Substitutions in a nanobody against a bAvd-like domain-containing protein

The target is a bAvd-like domain-containing protein from the Parcubacteria group, and the sequence used may represent one domain of it.

Target sequence: MYNDFPKAHRYTLGGKIEDYFLGLLENIFISIYLPPETKIPRLITAISKLDGIKFFLQIAWENKCIPNEKYATLSENLNEIGRMLGGWKKGLENKEKKTPVEVHVDNEESIR

Starting nanobody (VHH) sequence: QVQLQESGGGLVQAGGSLRLSCAASGFTSSISIAGWYRQAPGKEREFVAWILGKLLTTYADSVKGRFTISRDNAKNTVYLQMNSLKPEDTAVYYCARLNYSDGEFPAYWGQGTQVTVSS

Structure prediction before any mutation:
Amino acid sequence: MYNDFPKAHRYTLGGKIEDYFLGLLENIFISIYLPPETKIPRLITAISKLDGIKFFLQIAWENKCIPNEKYATLSENLNEIGRMLGGWKKGLENKEKKTPVEVHVDNEESIR
Amino acid sequence: QVQLQESGGGLVQAGGSLRLSCAASGFTSSISIAGWYRQAPGKEREFVAWILGKLLTTYADSVKGRFTISRDNAKNTVYLQMNSLKPEDTAVYYCARLNYSDGEFPAYWGQGTQVTVSS
């Protein structure tokens, strides 16, 4: 947990973890309300934030900033979220196949 | 059938406290991201607090230090302890849960509970 960090590291590693956690949540919540075709880039960003949390959390653990049991609990939670985000993204990709949006041609483009 | 039910709202004087509860049923497992949002009359719904597991929490700046989100996994319930309430906290408070299901990550919302803080 953040409160277990030594004071010298709270404003470096702890701050990074908190910033990435807020970014993760913001991107998940925004994704809920975006149109389906625009959700996937936001989910990619959310997954990137999650990976950042895991990276900084591992560094914090290796530097003895958090106890083993708290690291293990947080890692399990983050892995579960990763599976959920991956599943959500995959589900949206399957739906996107019914209304493809990867075409570069707009409705005003010339037909040749 | 997934259902979220808020309780604990009401009328309170400024400086008072309330504890909101959000009980969930119909969820089959696992960790979920849970949170509280609020909507005052004529305003957009705004973020209040989020919790992941029992350890990662985040709050809107306007409530930091006054509100605490927590959860009891055995009761499948999320709480919002609201202290030092201000008239500006008057709103309908909504519980939200994010759960992966059937290839989607839907948001589930409760019906809301009114909190009114009088001066």

The site is a largely hydrophobic helical surface that includes target Phe21, Leu25, Phe29, Ile32, Leu74, Ile81, Met84 and Trp88, along with polar residues such as Glu18, Asn77 and Glu80. All structures and binding outcomes here are computed rather than measured. Numbering is sequential along each chain and follows no antibody scheme. Each variant is made from, and compared with, the parent sequence, meaning the best binder up to that point.

1. G53N replaces a CDR2 glycine that only grazes target Asn77. The bottom line is greatly improved predicted binding, and G53N enters the parent sequence. The asparagine also just grazes that residue, and binder Leu98 loses contact with target Ile32. The contacts do not explain the gain, though replacing a flexible glycine may steady the loop.

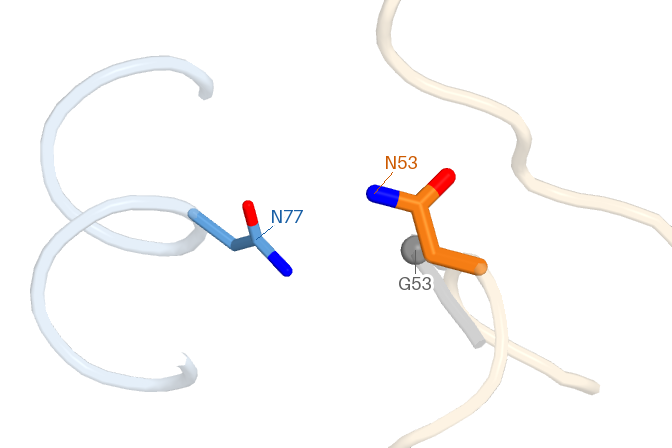
G53N beside target Asn77, with the old residue in gray, the new side chain in orange and the target in blue. Only one of the repeated predictions is pictured each time, with dashes for its possible hydrogen bonds; the discussion ignores those that don't recur across predictions.

2. N53T changes the same position, where asparagine lightly touches target Asn77. Per the model, binding moves downward, and the parent keeps Asn53. Threonine sits more closely against target Asn77, while binder Leu56 loses target Leu74. Its branching near the backbone may suit the loop less well.

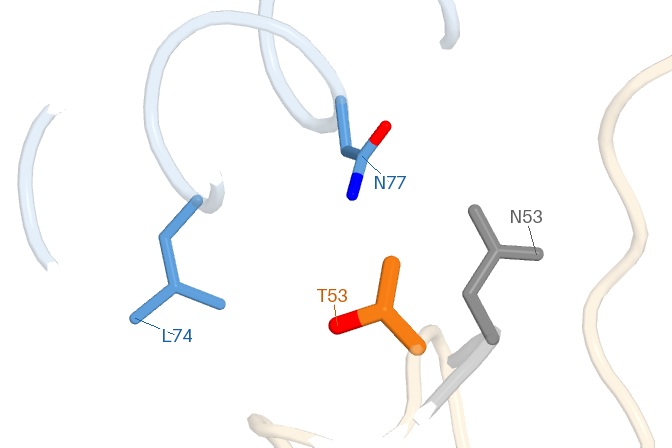
N53T with target Leu74 and Asn77.

3. S32N in CDR1 and K54S in CDR2 replace residues that have no stable contact with the target. As a result of the pair, predicted affinity is gained, and both are carried forward. Neither new residue makes a stable contact, so the effect is presumably indirect and cannot be assigned to either one.

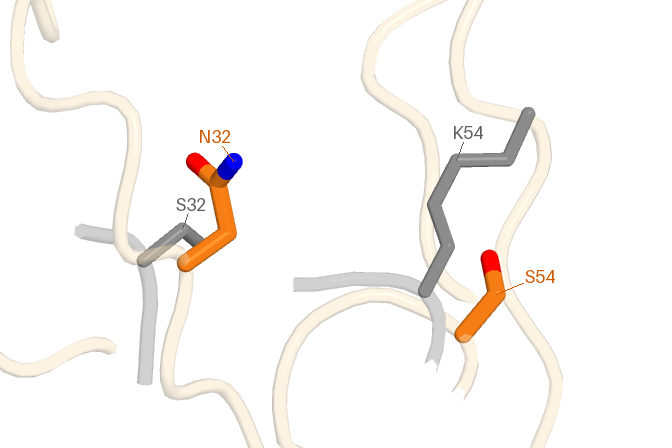
S32N and K54S, with no target residue near enough to be drawn.

4. I51Y enlarges a CDR2 isoleucine that brushes target Phe21. Applied to this binder, it is predicted to be strongly detrimental and is dropped. The tyrosine contact stays marginal, and binder Ser30 gains a hydrogen bond to target Glu80. Neither explains the loss; the ring may disturb the nanobody's own packing.

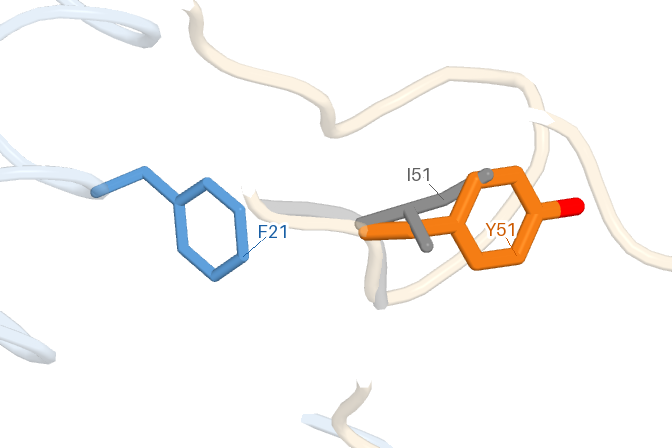
I51Y beside target Phe21.

5. T57Y replaces a CDR2 threonine in glancing contact with target Glu18 and Phe21. Adding it is expected to make binding much weaker, so the parent stands. The tyrosine finds no lasting contact, and the binder adopts a different pose, suggesting that the original arrangement accommodates a large ring poorly here.

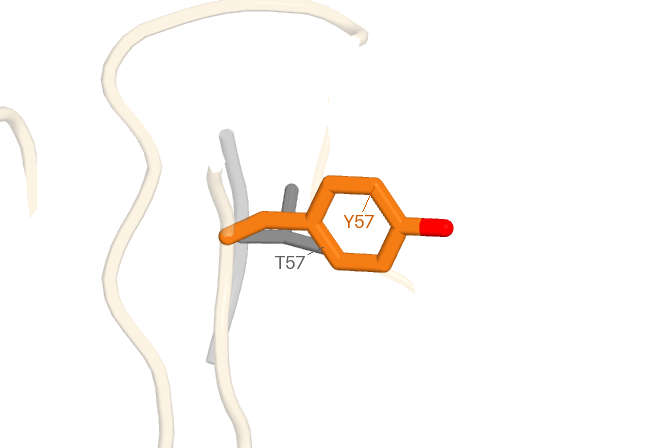
T57Y, with the parent laid onto the variant's pose and no target residue near enough to be drawn.

6. L55V shortens a CDR2 leucine lying against target Thr73 and Leu74, and Y100F removes the hydroxyl from a CDR3 tyrosine resting on target Met84. The net prediction is poorer binding, and neither is kept. The phenylalanine preserves its contact and binder Asn53 gains a hydrogen bond to target Asn77, but the valine loses target Thr73. Shorter reach is a plausible cause, although it is not isolated.

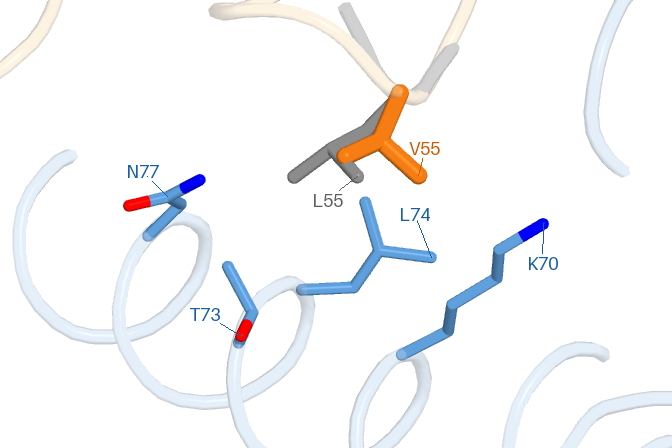
L55V with target Lys70, Thr73, Leu74 and Asn77.

7. L55E replaces the same leucine over target Thr73 and Leu74, while F105W enlarges a CDR3 phenylalanine set among target Ile28, Met84, Leu85 and Trp88. Modelled binding moves downward, leaving the parent unchanged. The glutamate merely brushes target Lys70, and the tryptophan trades target Leu85 for Ile81. Binder Trp50 loses target Phe21, while binder Ser30 gains a hydrogen bond to target Glu80. Either lost nonpolar packing or the larger ring could be responsible.

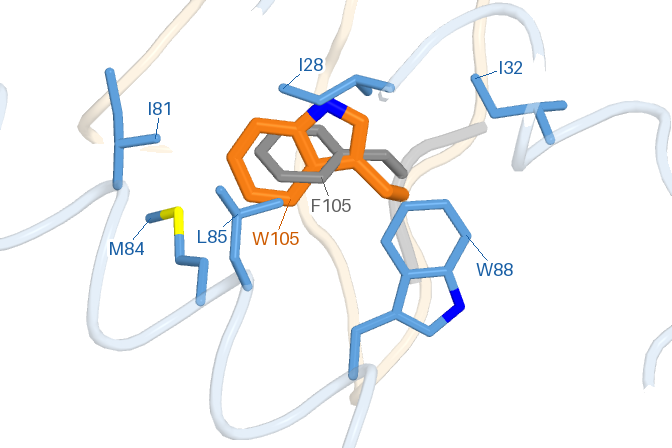
F105W among target Ile28, Ile32, Ile81, Met84, Leu85 and Trp88.

8. L52Y replaces a CDR2 leucine that contacts target Phe21 and Ile81. As a result, much predicted affinity is lost, and the leucine stays. The variant has no reliable pose from which to read contacts. A bulky ring with a polar tip may fit poorly between these hydrophobic residues.

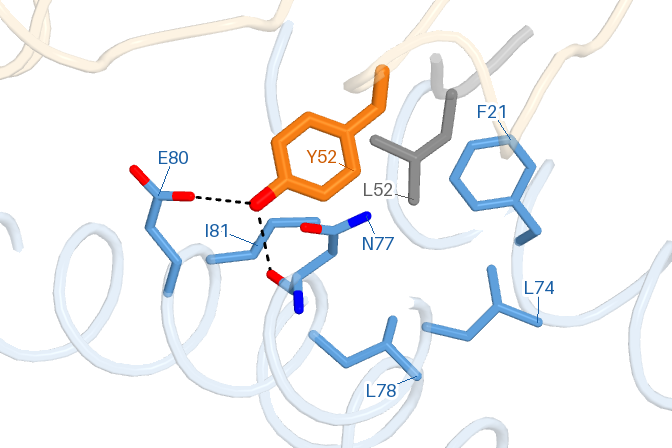
L52Y with target Phe21, Leu74, Asn77, Leu78, Glu80 and Ile81.

9. N53G restores glycine where asparagine grazes target Asn77, and Y100F alters the tyrosine on target Met84. The pair is predicted to be detrimental to binding and is discarded. The glycine has no stable contact, while the phenylalanine stays on target Met84. Binder Leu52 gains target Asn77 as binder Ile31 loses it, and binder Glu104 gains target Trp88. Given variant 1, removing the asparagine is the likelier cause.

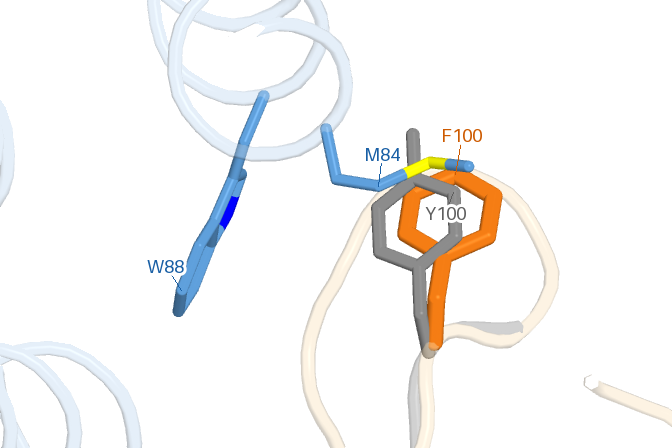
Y100F with target Met84 and Trp88.

10. S30P replaces a CDR1 serine that skims target Glu80, and L56Y a CDR2 leucine nestled against target Ile17, Phe21 and Leu74. Adding both is expected to make binding much weaker, and neither is retained. The binder cannot be placed with confidence. Proline may constrain CDR1 unfavorably or tyrosine may crowd the leucine's site, but the effects cannot be separated.

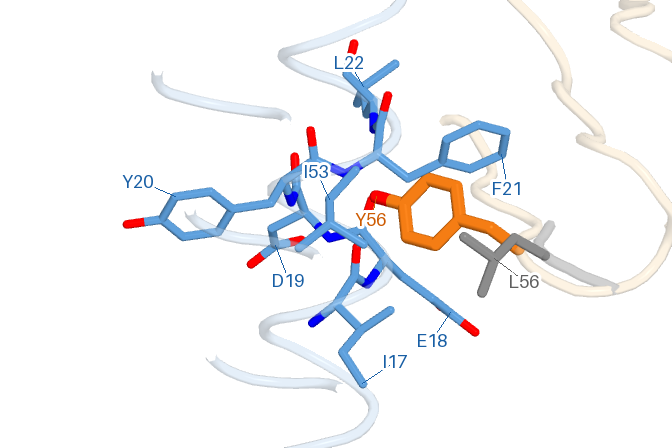
L56Y, laid onto the parent's pose, with target residues including Ile17, Glu18, Phe21 and Ile53.

11. L52I swaps the leucine against target Phe21 and Ile81 for its isomer. The bottom line is far poorer predicted binding, so the parent stands. Isoleucine keeps both partners, and binder Ser30 gains a hydrogen bond to target Glu80, leaving the loss unexplained by contacts. The position appears sensitive to shape even when size and hydrophobicity are preserved.

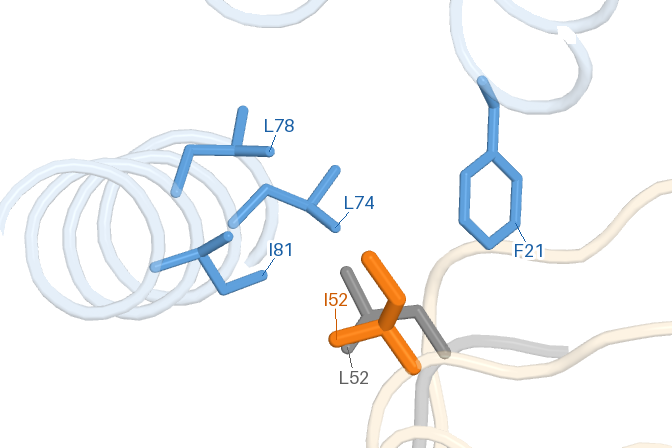
L52I with target Phe21, Leu74, Leu78 and Ile81.

12. P106K replaces a CDR3 proline in marginal contact with target Ile32. Per the model, binding moves sharply upward, and P106K joins the parent sequence. The lysine contact is equally marginal, but binder Tyr100 gains a hydrogen bond to the backbone of target Met84, and binder Glu104 settles against target Trp88. Releasing proline's backbone constraint may let CDR3 seat better.

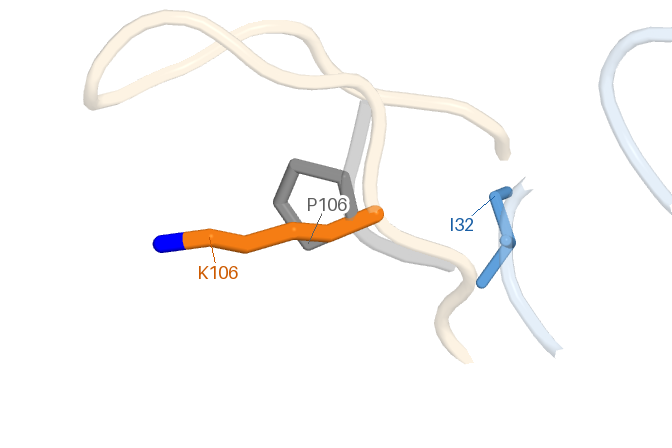
P106K beside target Ile32.

13. L52F changes the leucine on target Phe21 and Ile81, and Y100R the tyrosine that rests on target Met84 and bonds to its backbone. As a result, predicted affinity falls steeply, and the pair is dropped. The phenylalanine adds target Leu74, Asn77 and Leu78 to its contacts, while the arginine keeps the packing without the hydrogen bond. Binder Ile31 loses target Asn77, and binder Thr58 its bond to target Glu18. The ring may displace its neighbors, though arginine could also contribute.

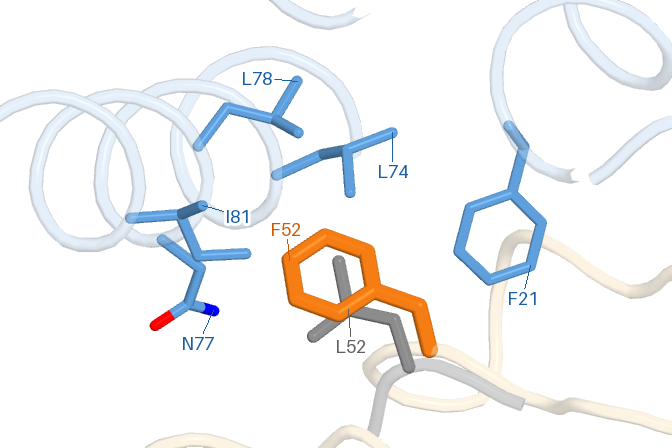
L52F with target Phe21, Leu74, Asn77, Leu78 and Ile81.

14. L98F enlarges a CDR3 leucine touching target Ile28 and Phe29, while F105V shrinks the phenylalanine among target Ile28, Ile32, Met84, Leu85 and Trp88. Together they are predicted to be detrimental to binding and are not kept. Binder Phe98 adds target Ile32, but the valine retains only target Trp88, and contacts shift in CDR1 and CDR2. The new ring probably fails to compensate for the one removed.

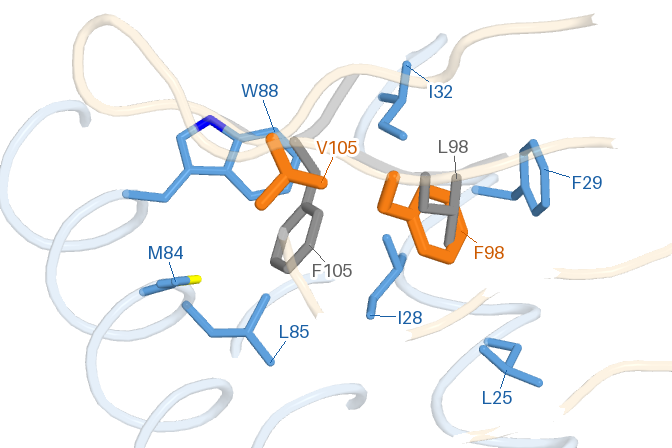
L98F and F105V with target Leu25, Ile28, Phe29, Ile32, Met84, Leu85 and Trp88.

15. T58Y replaces a CDR2 threonine that hydrogen-bonds to the backbone of target Glu18 and lies against target Glu18, Phe21 and Leu22. F105Y adds a hydroxyl to the ring among target Ile28, Ile32, Met84, Leu85 and Trp88. Adding both is expected to weaken binding, so the parent stands. Both positions keep their packing partners, but the hydrogen bond disappears, binder Ile31 loses target Met84, and binder Phe47 loses target Leu22. The missing bond or a hydroxyl in nonpolar surroundings could explain the decline.

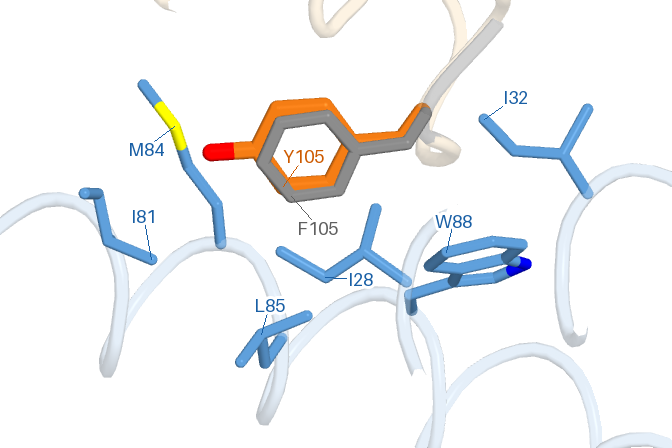
F105Y among target Ile28, Ile32, Ile81, Met84, Leu85 and Trp88.

16. I33S replaces a CDR1 isoleucine on target Leu25, and Y100F the tyrosine packed against and bonded to target Met84. On balance, predicted binding is essentially unaffected, and the parent is retained. The serine makes no stable contact, and the phenylalanine keeps only the packing. Binder Leu56 loses target Ile17, while binder Ser30 gains a hydrogen bond to target Glu80. The lost interactions seem either minor or compensated.

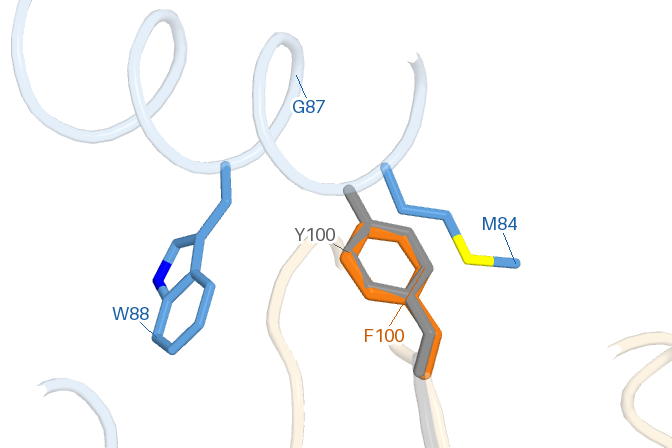
Y100F with target Met84, Gly87 and Trp88.

17. T57A trims the threonine that skims target Glu18 and Phe21. Per the model, binding moves neither appreciably up nor down, and the substitution is not adopted. Alanine makes the same faint contacts. Read alongside T57Y, this suggests that small size matters more here than the hydroxyl.

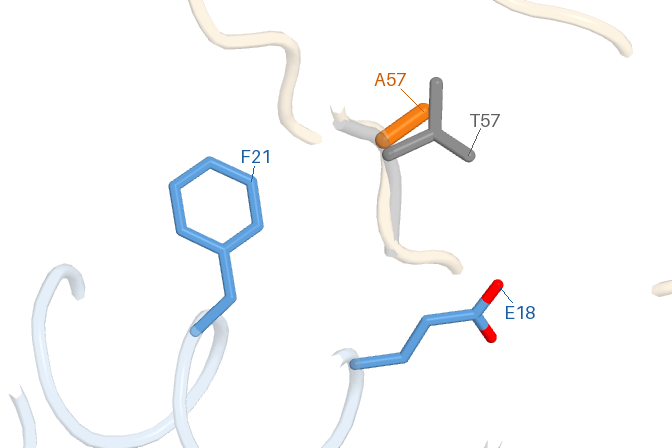
T57A with target Glu18 and Phe21.

18. I33V shortens the isoleucine on target Leu25, and L98D replaces the leucine against target Ile28 and Phe29. As a result, much predicted affinity is lost, and both are discarded. The valine has no stable contact, the aspartate keeps only target Phe29, and binder Leu56 gains target Leu74. Since serine at position 33 is tolerated in variant 16, a charge against hydrophobic surface is the likelier cause.

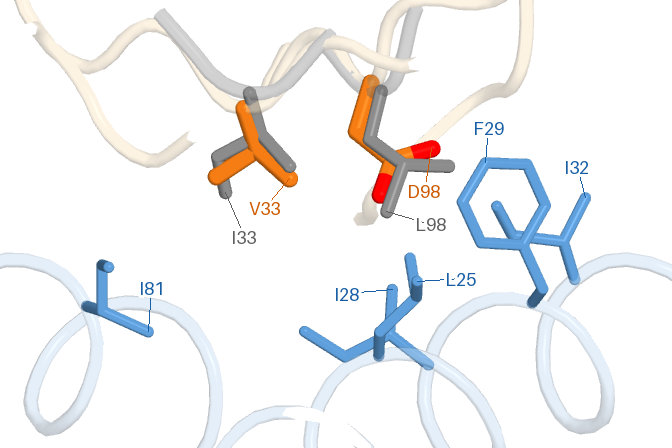
I33V and L98D with target Leu25, Ile28, Phe29, Ile32 and Ile81.

19. Y100D replaces the tyrosine that lies on target Met84 and bonds to its backbone. Applied to this binder, it is predicted to be detrimental, and the tyrosine stays. Aspartate still touches target Met84 but lacks the bond, and binder Leu98 loses target Ile28. Phenylalanine also lacks that bond in variant 16, so the missing ring or added charge probably matters more.

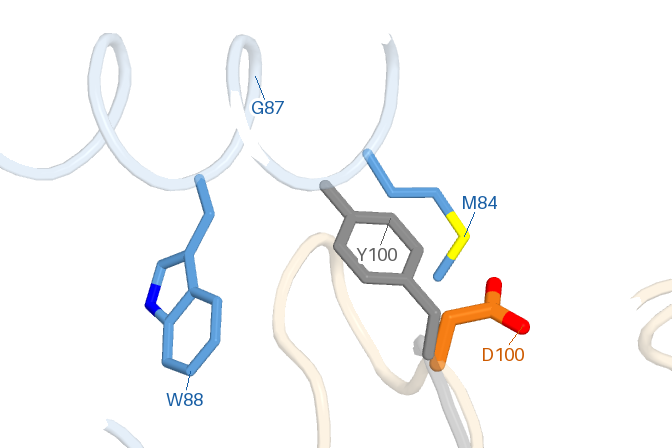
Y100D with target Met84, Gly87 and Trp88.

The best design overall is variant 12, which carries S32N, G53N, K54S and P106K. Its predicted binding is far better than that of the starting nanobody, and its interface is modelled with confidence.

Final sequence: QVQLQESGGGLVQAGGSLRLSCAASGFTSSINIAGWYRQAPGKEREFVAWILNSLLTTYADSVKGRFTISRDNAKNTVYLQMNSLKPEDTAVYYCARLNYSDGEFKAYWGQGTQVTVSS

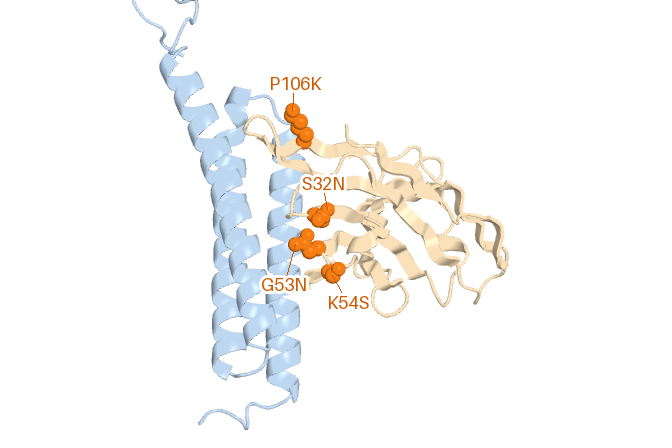
The final complex, with the target in pale blue, the binder in pale orange and side chains that differ from the start as orange spheres.

The predictions favor a binder that covers this helical surface with closely fitted hydrophobic side chains. In CDR2, binder Leu52 meets target Phe21 and Ile81, and every variant that replaces it fares far worse. Leucine is also favored at binder positions 55 and 56, as is threonine at 58 for the backbone of target Glu18, although that evidence comes from paired substitutions. In CDR3, also largely on paired evidence, the preference is for a nonpolar residue at 98 against target Ile28 and Phe29, an aromatic ring at 100 on target Met84, and phenylalanine at 105 reaching from target Ile28 to Trp88. Binder Ile31, Phe47, Trp50, Glu104, Ala107 and Trp109 add further contacts, including a hydrogen bond from the last to target Tyr33, but are untested.

The predictions also favor binder Asn53 and Lys106, which scarcely touch the target and may act through loop conformation, and the S32N and K54S pair. They disfavor tyrosine at binder positions 51, 52 and 57, and variants that put charge on the hydrophobic surface at 55, 98 or 100. Additional contacts alone are a poor guide to predicted binding, which appears to depend more on side-chain shape and loop fit.